Q: A tyrosine sits in a loop beside strands rich in valine and leucine, at a site on the CRISPR-associated endoribonuclease Cas2.

The target sequence is: MKTRRRRYLVAYDIREPGRLRRICKLMEAHGERLQYSVFICDLNRSELIHLRAAGEKIMNLAVDSVVIVDLGEIGEDRFIFVGHHEDLPTRGPQIV

The starting minibinder, 84 residues long, is: MSEERRMEAVRLLFRALIADQRRLLEGSPVAVITFNFRDVADQVGLETADEFAGYLRGVAREQGLAERVSVTADGDIVRVRMVK

Backbone model:
Amino acid sequence: MKTRRRRYLVAYDIREPGRLRRICKLMEAHGERLQYSVFICDLNRSELIHLRAAGEKIMNLAVDSVVIVDLGEIGEDRFIFVGHHEDLPTRGPQIV
Amino acid sequence: MSEERRMEAVRLLFRALIADQRRLLEGSPVAVITFNFRDVADQVGLETADEFAGYLRGVAREQGLAERVSVTADGDIVRVRMVK
């Protein structure tokens, strides 16, 4: 039923080196690093739930932070327009 | 949520958006990311997309990106546009 993948931007600020290493390993299993502490993860809903649960087990929620941005469905709703973008869909990343 | 904690979250989110846009700009003169504010509202502790867009513009100015990054909101949909 939920086999569709969505793209998520994930960024974090982990204050303890051991937890940071564990978070990095978790994120590398689920996505591609864009820069220090920033990942792109292409996940279905079950995988997202799993990633969030695993991350919460590692984090110290009192001092660590994570943000997750849902960028929308992959491939189906993305459009690439060279030269202009007036009629672009409102879903996901777009290259113009 | 305190203003300090909010700004930490907004800056973290902005960094993620810009990181993705810089990749897209390797192959294009313009990159646009859209998303639903409702997906991040609790993370930043704000009530409206218009208010959130204002915070993102503030971070863009803070980082010297005001001329390269524009942020708009239409209802709950936030649009972040970056140029080379």

How do they meet?

A: All structures and outcomes here are computed predictions, untested by experiment. The binder's first helix lies across the target's strands, and its second helix and first strand also make contacts. Each design is compared with the template, meaning the best design so far.

Q: What does lysine in place of Arg15 do in the binder's first helix?

A: The arginine only grazes target Tyr12 and the stretch from Gln35 to Val38. The calculation favors this mutation, and Lys15 enters the template. The lysine hydrogen-bonds to the backbone of target Tyr36 and rests against Val38, perhaps because its smaller charged tip fits better beside the loop. Binder Ser28 loses contact with target Ile95.

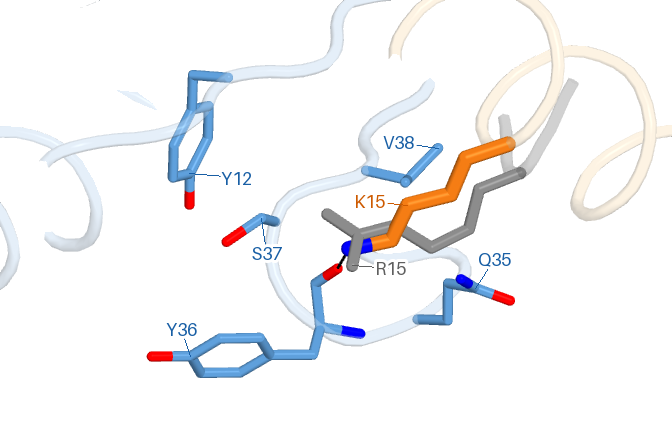
Lysine (orange) in place of Arg15 (gray), with target Tyr12, Gln35, Tyr36, Ser37 and Val38 in blue. Each close-up shows one of several predicted models, with close polar atoms joined by dashes; the text follows the consensus of the predictions, so the two can differ.

Q: And asparagine in place of Ala31, in the first strand?

A: The alanine has no stable contact with the target, yet the predicted effect is strongly negative. The binder can no longer be placed reliably, and the contacts do not explain why.

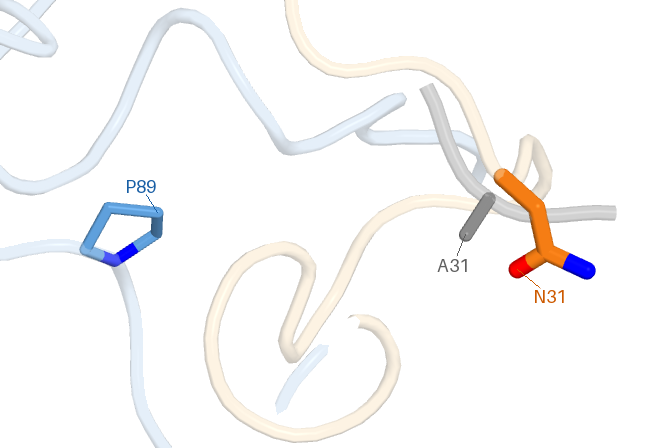
Asparagine in place of Ala31, with target Pro89.

Q: What about phenylalanine in place of Leu13?

A: This first-helix leucine lies against target Val67 and Val69. The design is heavily disfavored and has no dependable binding arrangement. A rigid ring probably cannot fit where leucine meets the valines.

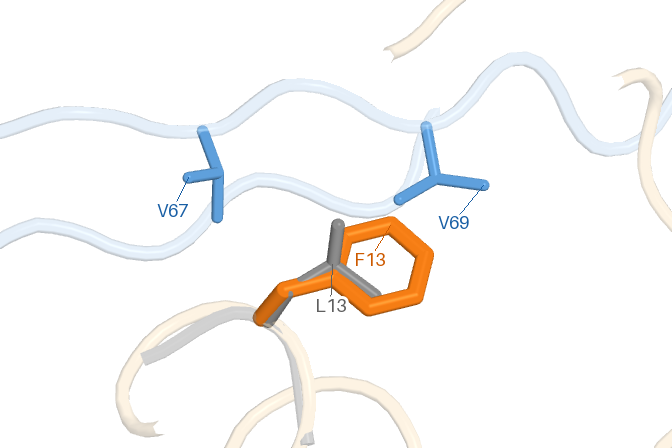
Phenylalanine in place of Leu13, overlaid on the template's pose, with target Val67 and Val69.

Q: How does phenylalanine fare in place of Val40, in the second helix?

A: The valine touches target Val69. The calculation strongly disfavors the mutation. The ring still reaches that residue, but the binder shifts, so Leu13 loses target Val69 and Leu17 loses target Leu9. The added bulk seems to lever the first helix away from its hydrophobic partners.

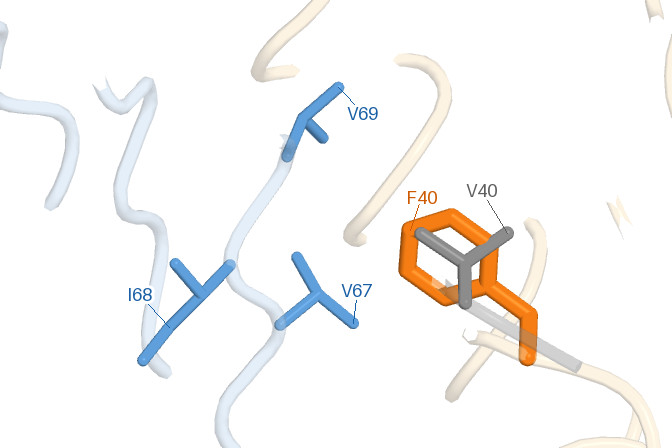
Phenylalanine in place of Val40, with target Val67, Ile68 and Val69.

Q: What follows from lysine in place of Asp20?

A: The aspartate, in the first helix, sits against target Leu9 and Leu34. The predicted effect is large and negative, leaving the binder's position uncertain. A positive charge may be unwelcome so near binder Arg23 and target Arg7.

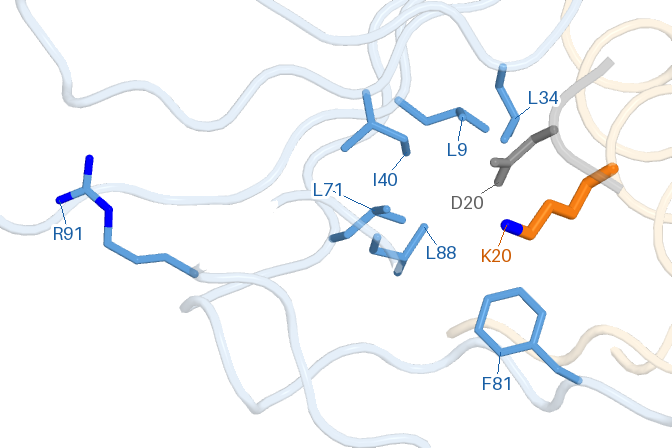
Lysine in place of Asp20, with target residues including Leu9, Leu34, Ile40 and Leu71.

Q: And serine in place of Arg79, in the third strand?

A: In the template, the arginine only brushes target Val82. The prediction is essentially unchanged, so Arg79 stays. Serine makes no lasting target contact, and there was probably little to lose.

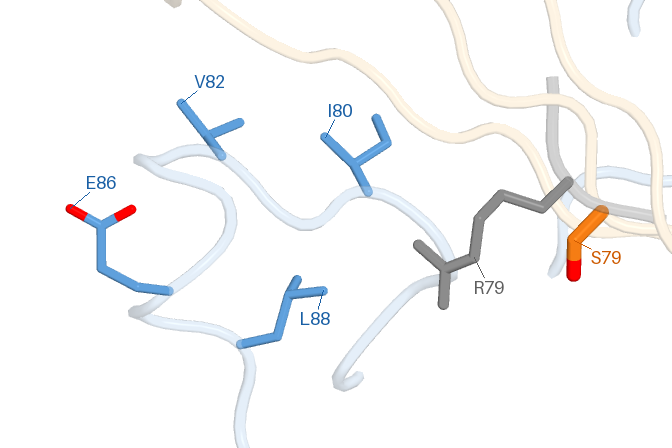
Serine in place of Arg79, with target Ile80, Val82, Glu86 and Leu88.

Q: What about threonine in place of Ser70, in the second strand?

A: The serine has no regular partner on the target. The calculation is indifferent, and the template keeps it. Although the binder shifts, threonine finds no partner either, which suggests a position outside the interface.

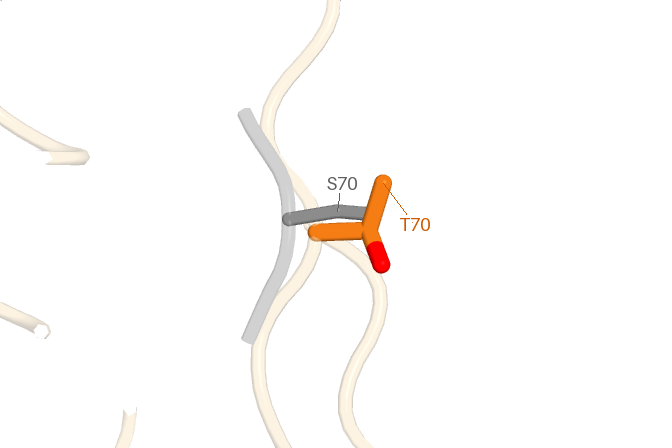
Threonine in place of Ser70, with no target residue near enough to draw.

Q: Back in the first helix, what does serine in place of Leu12 do?

A: The leucine nestles among target Ala11, Tyr12, Ser65, Val66 and Val67. This design is strongly disfavored, and no trustworthy pose emerges. A small polar side chain presumably leaves that largely hydrophobic patch unfilled.

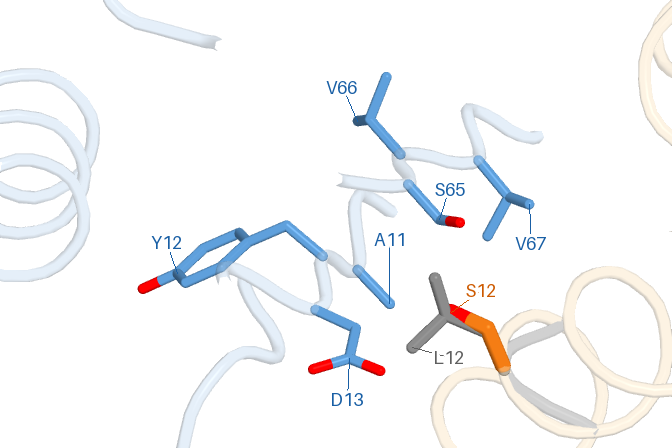
Serine in place of Leu12, overlaid on the template's pose, with target Ala11 to Asp13 and Ser65 to Val67.

Q: And serine in place of Thr34, in the first strand?

A: The threonine makes only glancing contact with target Leu71 and Ile80. The predicted effect is neutral, and Thr34 remains. The binder moves and serine lightly touches target His84 and His85, so neither side chain appears to be an anchor.

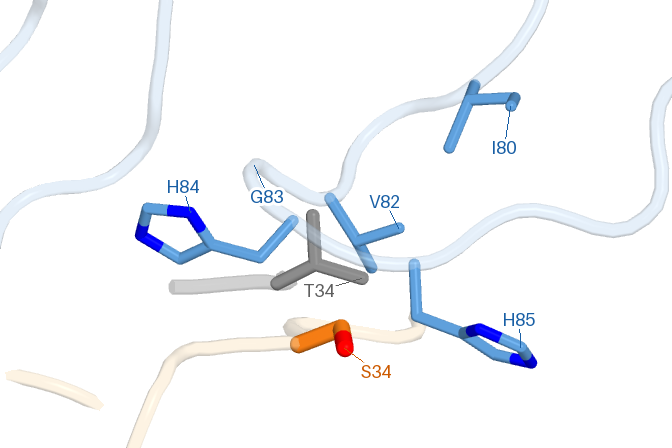
Serine in place of Thr34, with target Ile80 and Val82 to His85.

Q: What happens with phenylalanine in place of Leu12?

A: The leucine's partners are again target Ala11, Tyr12 and Ser65 to Val67. The mutation is disfavored by a wide margin, with no reliable placement of the binder. Taken with the serine result, this suggests that the patch selects for size and shape as well as hydrophobicity.

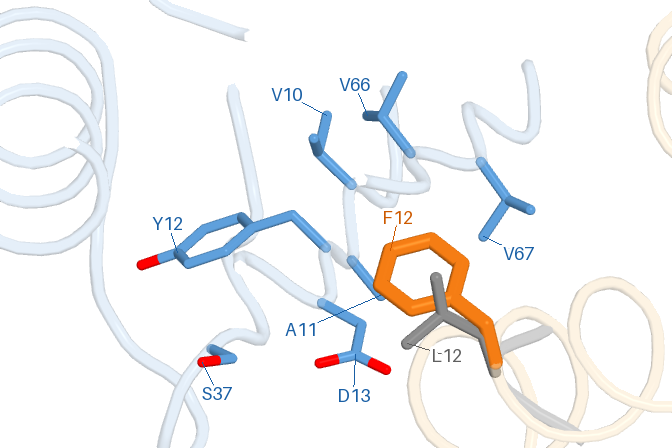
Phenylalanine in place of Leu12, overlaid on the template's pose, with target residues including Ala11, Tyr12, Val66 and Val67.

Q: How about isoleucine in place of Arg5, early in the first helix?

A: The arginine hydrogen-bonds to the backbone of target Asp64, in a loop. Here the predicted effect is sharply negative, and the arrangement of the complex is uncertain. Isoleucine's side chain cannot donate a hydrogen bond, so this end of the helix likely loses a tether.

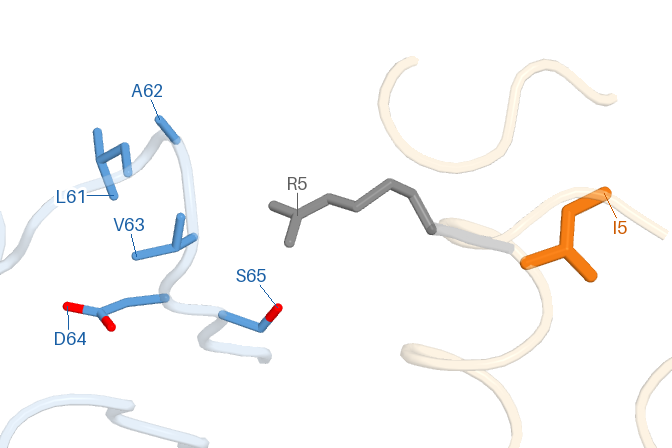
Isoleucine in place of Arg5, overlaid on the template's pose, with target Leu61 to Ser65.

Q: And threonine in place of Phe35?

A: The ring reaches from the binder's first strand to target Val69. The calculation heavily disfavors this design and finds no convincing pose. Threonine is probably too short to cover that valine, and losing the ring may also loosen the binder's own core.

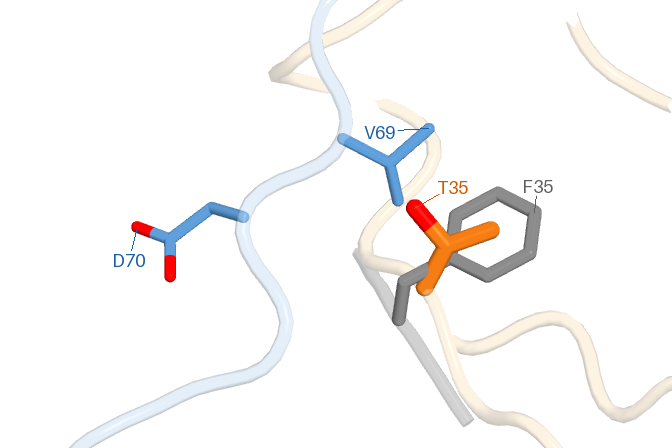
Threonine in place of Phe35, overlaid on the template's pose, with target Val69 and Asp70.

Q: What does glutamine in place of Glu8 do?

A: This first-helix glutamate forms a salt bridge with target Arg15. The predicted effect is large and positive, and Gln8 joins Lys15 in the template. The binder shifts, with glutamine hydrogen-bonding to target Asp13 and touching Ser65. Binder Arg5 gains hydrogen bonds to the backbone of target Leu61 and Val63. Despite the salt bridge, a negative charge near target Asp13 may have been a net cost.

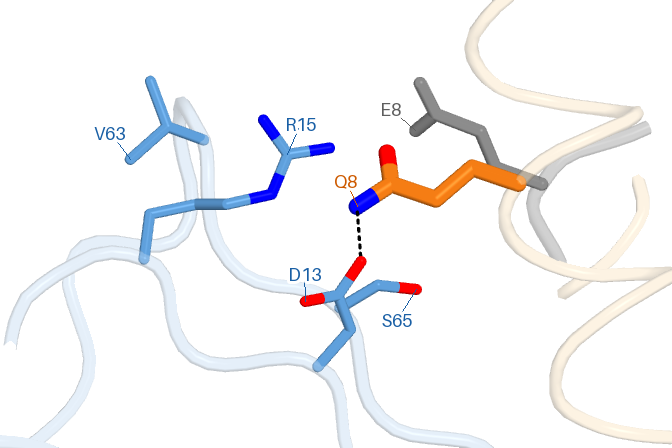
Glutamine in place of Glu8, with target Asp13, Arg15, Val63 and Ser65.

Q: And serine in place of that Gln8?

A: The glutamine bonds to target Asp13 and lies against Ser65. The calculation has no real preference, so Gln8 is kept. Serine holds no steady contact, the pose moves, and binder Arg5 loses its bond to target Val63. The earlier gain therefore seems to owe more to removing the charge than to glutamine's own hydrogen bond.

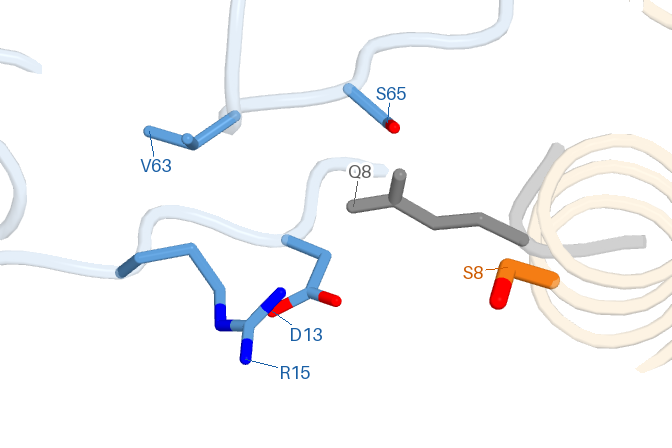
Serine in place of Gln8, with target Asp13, Arg15, Val63 and Ser65.

Q: Further along that helix, what about isoleucine in place of Ala19?

A: The alanine sits against target Gln35 and Val38. The design is disfavored. Isoleucine keeps both partners and adds target Leu34, but the binder shifts, and Lys15 leaves target Val38 while gaining a hydrogen bond to Ser37. The branched side chain may crowd a spot where the helix lies close to the target.

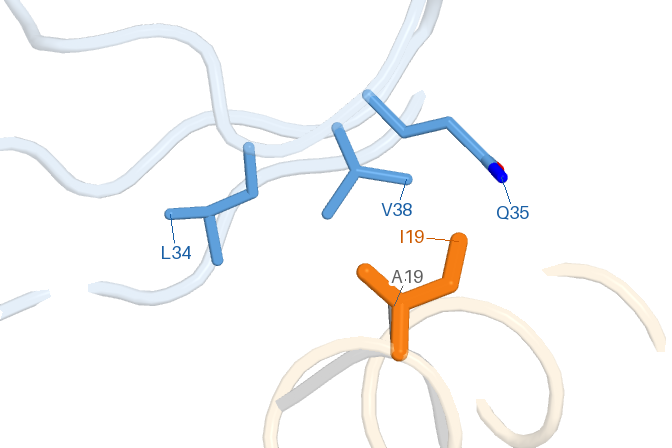
Isoleucine in place of Ala19, the template overlaid on the new pose, with target Leu34, Gln35 and Val38.

Q: What comes of asparagine in place of Ala9?

A: This alanine, also in the first helix, just skims target Ser65 and Val67. The mutation is favored by the calculation, and the template now carries Asn9 alongside Gln8 and Lys15. Asparagine hydrogen-bonds to target Ser65 and rests on Val67. That apparently outweighs binder Leu12 losing target Val66 and binder Leu13 losing target Val69.

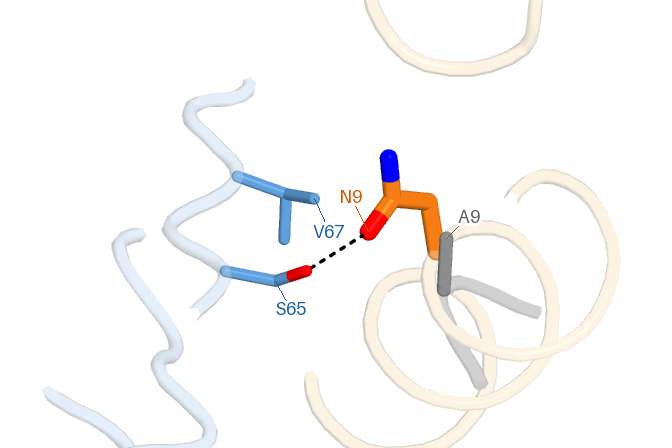
Asparagine in place of Ala9, with target Ser65 and Val67.

Q: And lysine in place of Arg5?

A: By now the arginine hydrogen-bonds to target Ser65 and to the backbone of Leu61, Val63 and Asp64. The outcome is about level, and Arg5 stays. Lysine retains only the bonds to target Asp64 and Ser65. Set beside isoleucine, it suggests that a long, positively charged hydrogen-bond donor is enough here.

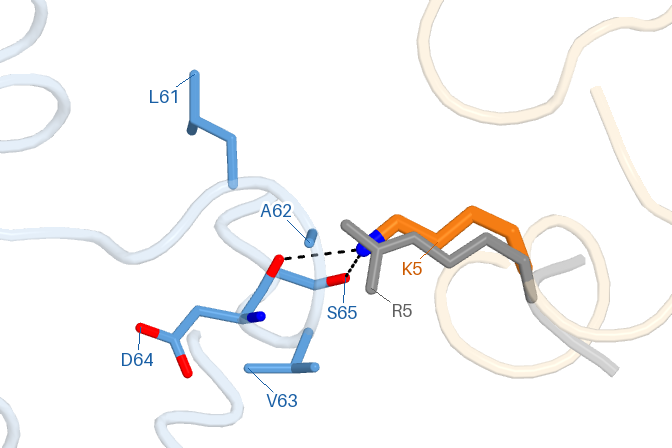
Lysine in place of Arg5, with target Leu61 to Ser65.

Q: How does tyrosine fare in place of Asp20?

A: The aspartate still touches target Leu9 and Leu34. The predicted effect is negligible, so Asp20 remains. In a shifted pose, tyrosine keeps those contacts, reaches target Ile40 and Leu71, and hydrogen-bonds to Arg7. Binder Arg23 moves away from target Arg7 and forms a salt bridge with target Glu32. The contacts do not explain why this brings no gain, but room for a ring suggests that lysine's problem here was its charge.

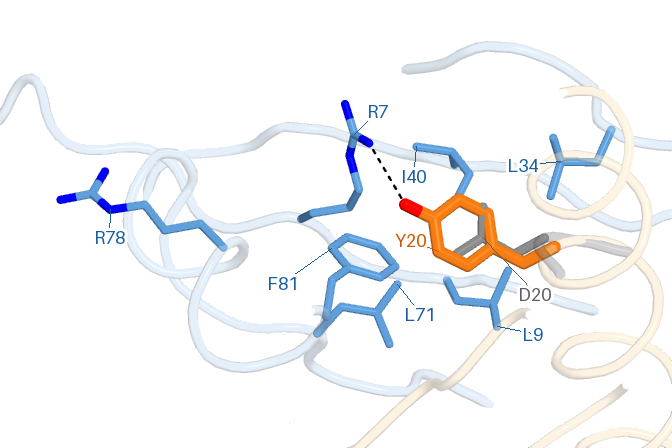
Tyrosine in place of Asp20, with target residues including Arg7, Leu9, Leu34, Ile40 and Leu71.

Q: What about arginine in place of Leu12?

A: In this template the leucine contacts target Ala11, Tyr12, Asp13, Ser65 and Val67. The calculation strongly disfavors the mutation and cannot settle on a pose. Even with target Asp13 nearby, burying a long charged side chain here is probably too costly.

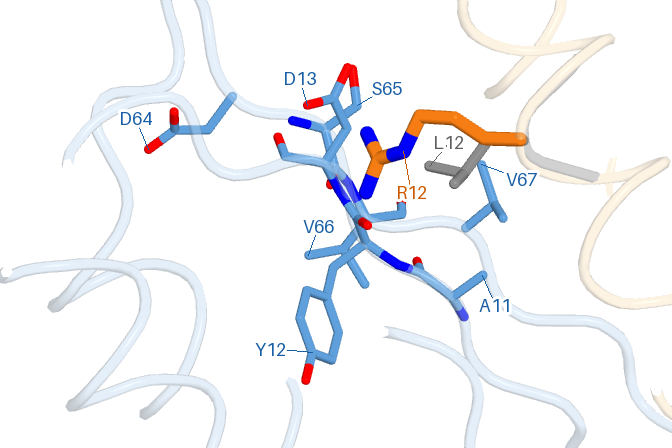
Arginine in place of Leu12, overlaid on the template's pose, with target Ala11 to Asp13 and Asp64 to Val67.

Q: Which design is best overall?

A: It is the one with glutamine in place of Glu8, asparagine in place of Ala9 and lysine in place of Arg15. The calculation favors it greatly over the start, and its interface is predicted with confidence.

Its sequence is: MSEERRMQNVRLLFKALIADQRRLLEGSPVAVITFNFRDVADQVGLETADEFAGYLRGVAREQGLAERVSVTADGDIVRVRMVK

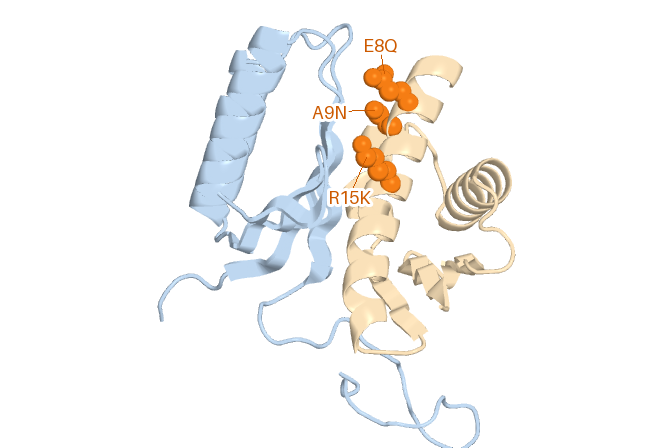
The whole final complex, with the target pale blue, the binder pale orange, and binder Gln8, Asn9 and Lys15 as orange spheres.

Q: So what does this target want from a binder?

A: The predictions favor a helix that lays closely fitted hydrophobic side chains on the target's strands. Binder Leu12 sits by target Ala11, Tyr12 and Val67, and is preferred to serine, phenylalanine and arginine. Binder Leu13 covers target Val67, while binder Phe35 and Val40 cover target Val69. Binder Ala16 and Leu17 meet target Leu9, and binder Gln43 bonds to the backbone of target Ile68, though no mutation probes those positions.

Around that center, the predictions favor hydrogen bonds to the target's loops and strand ends. That means arginine or lysine at binder position 5 for the loop around target Asp64, an uncharged glutamine or serine at position 8, asparagine at 9 for target Ser65, and lysine at 15 for the backbone of target Tyr36.

They disfavor glutamate at binder position 8, lysine at 20, isoleucine at 5, extra bulk at 13, 19 or 40, threonine at 35 and, for unclear reasons, asparagine at 31. The mutations at 34, 70 and 79 make little difference. Added contacts alone do not ensure better predicted binding, and matching size and charge to each spot appears to matter more.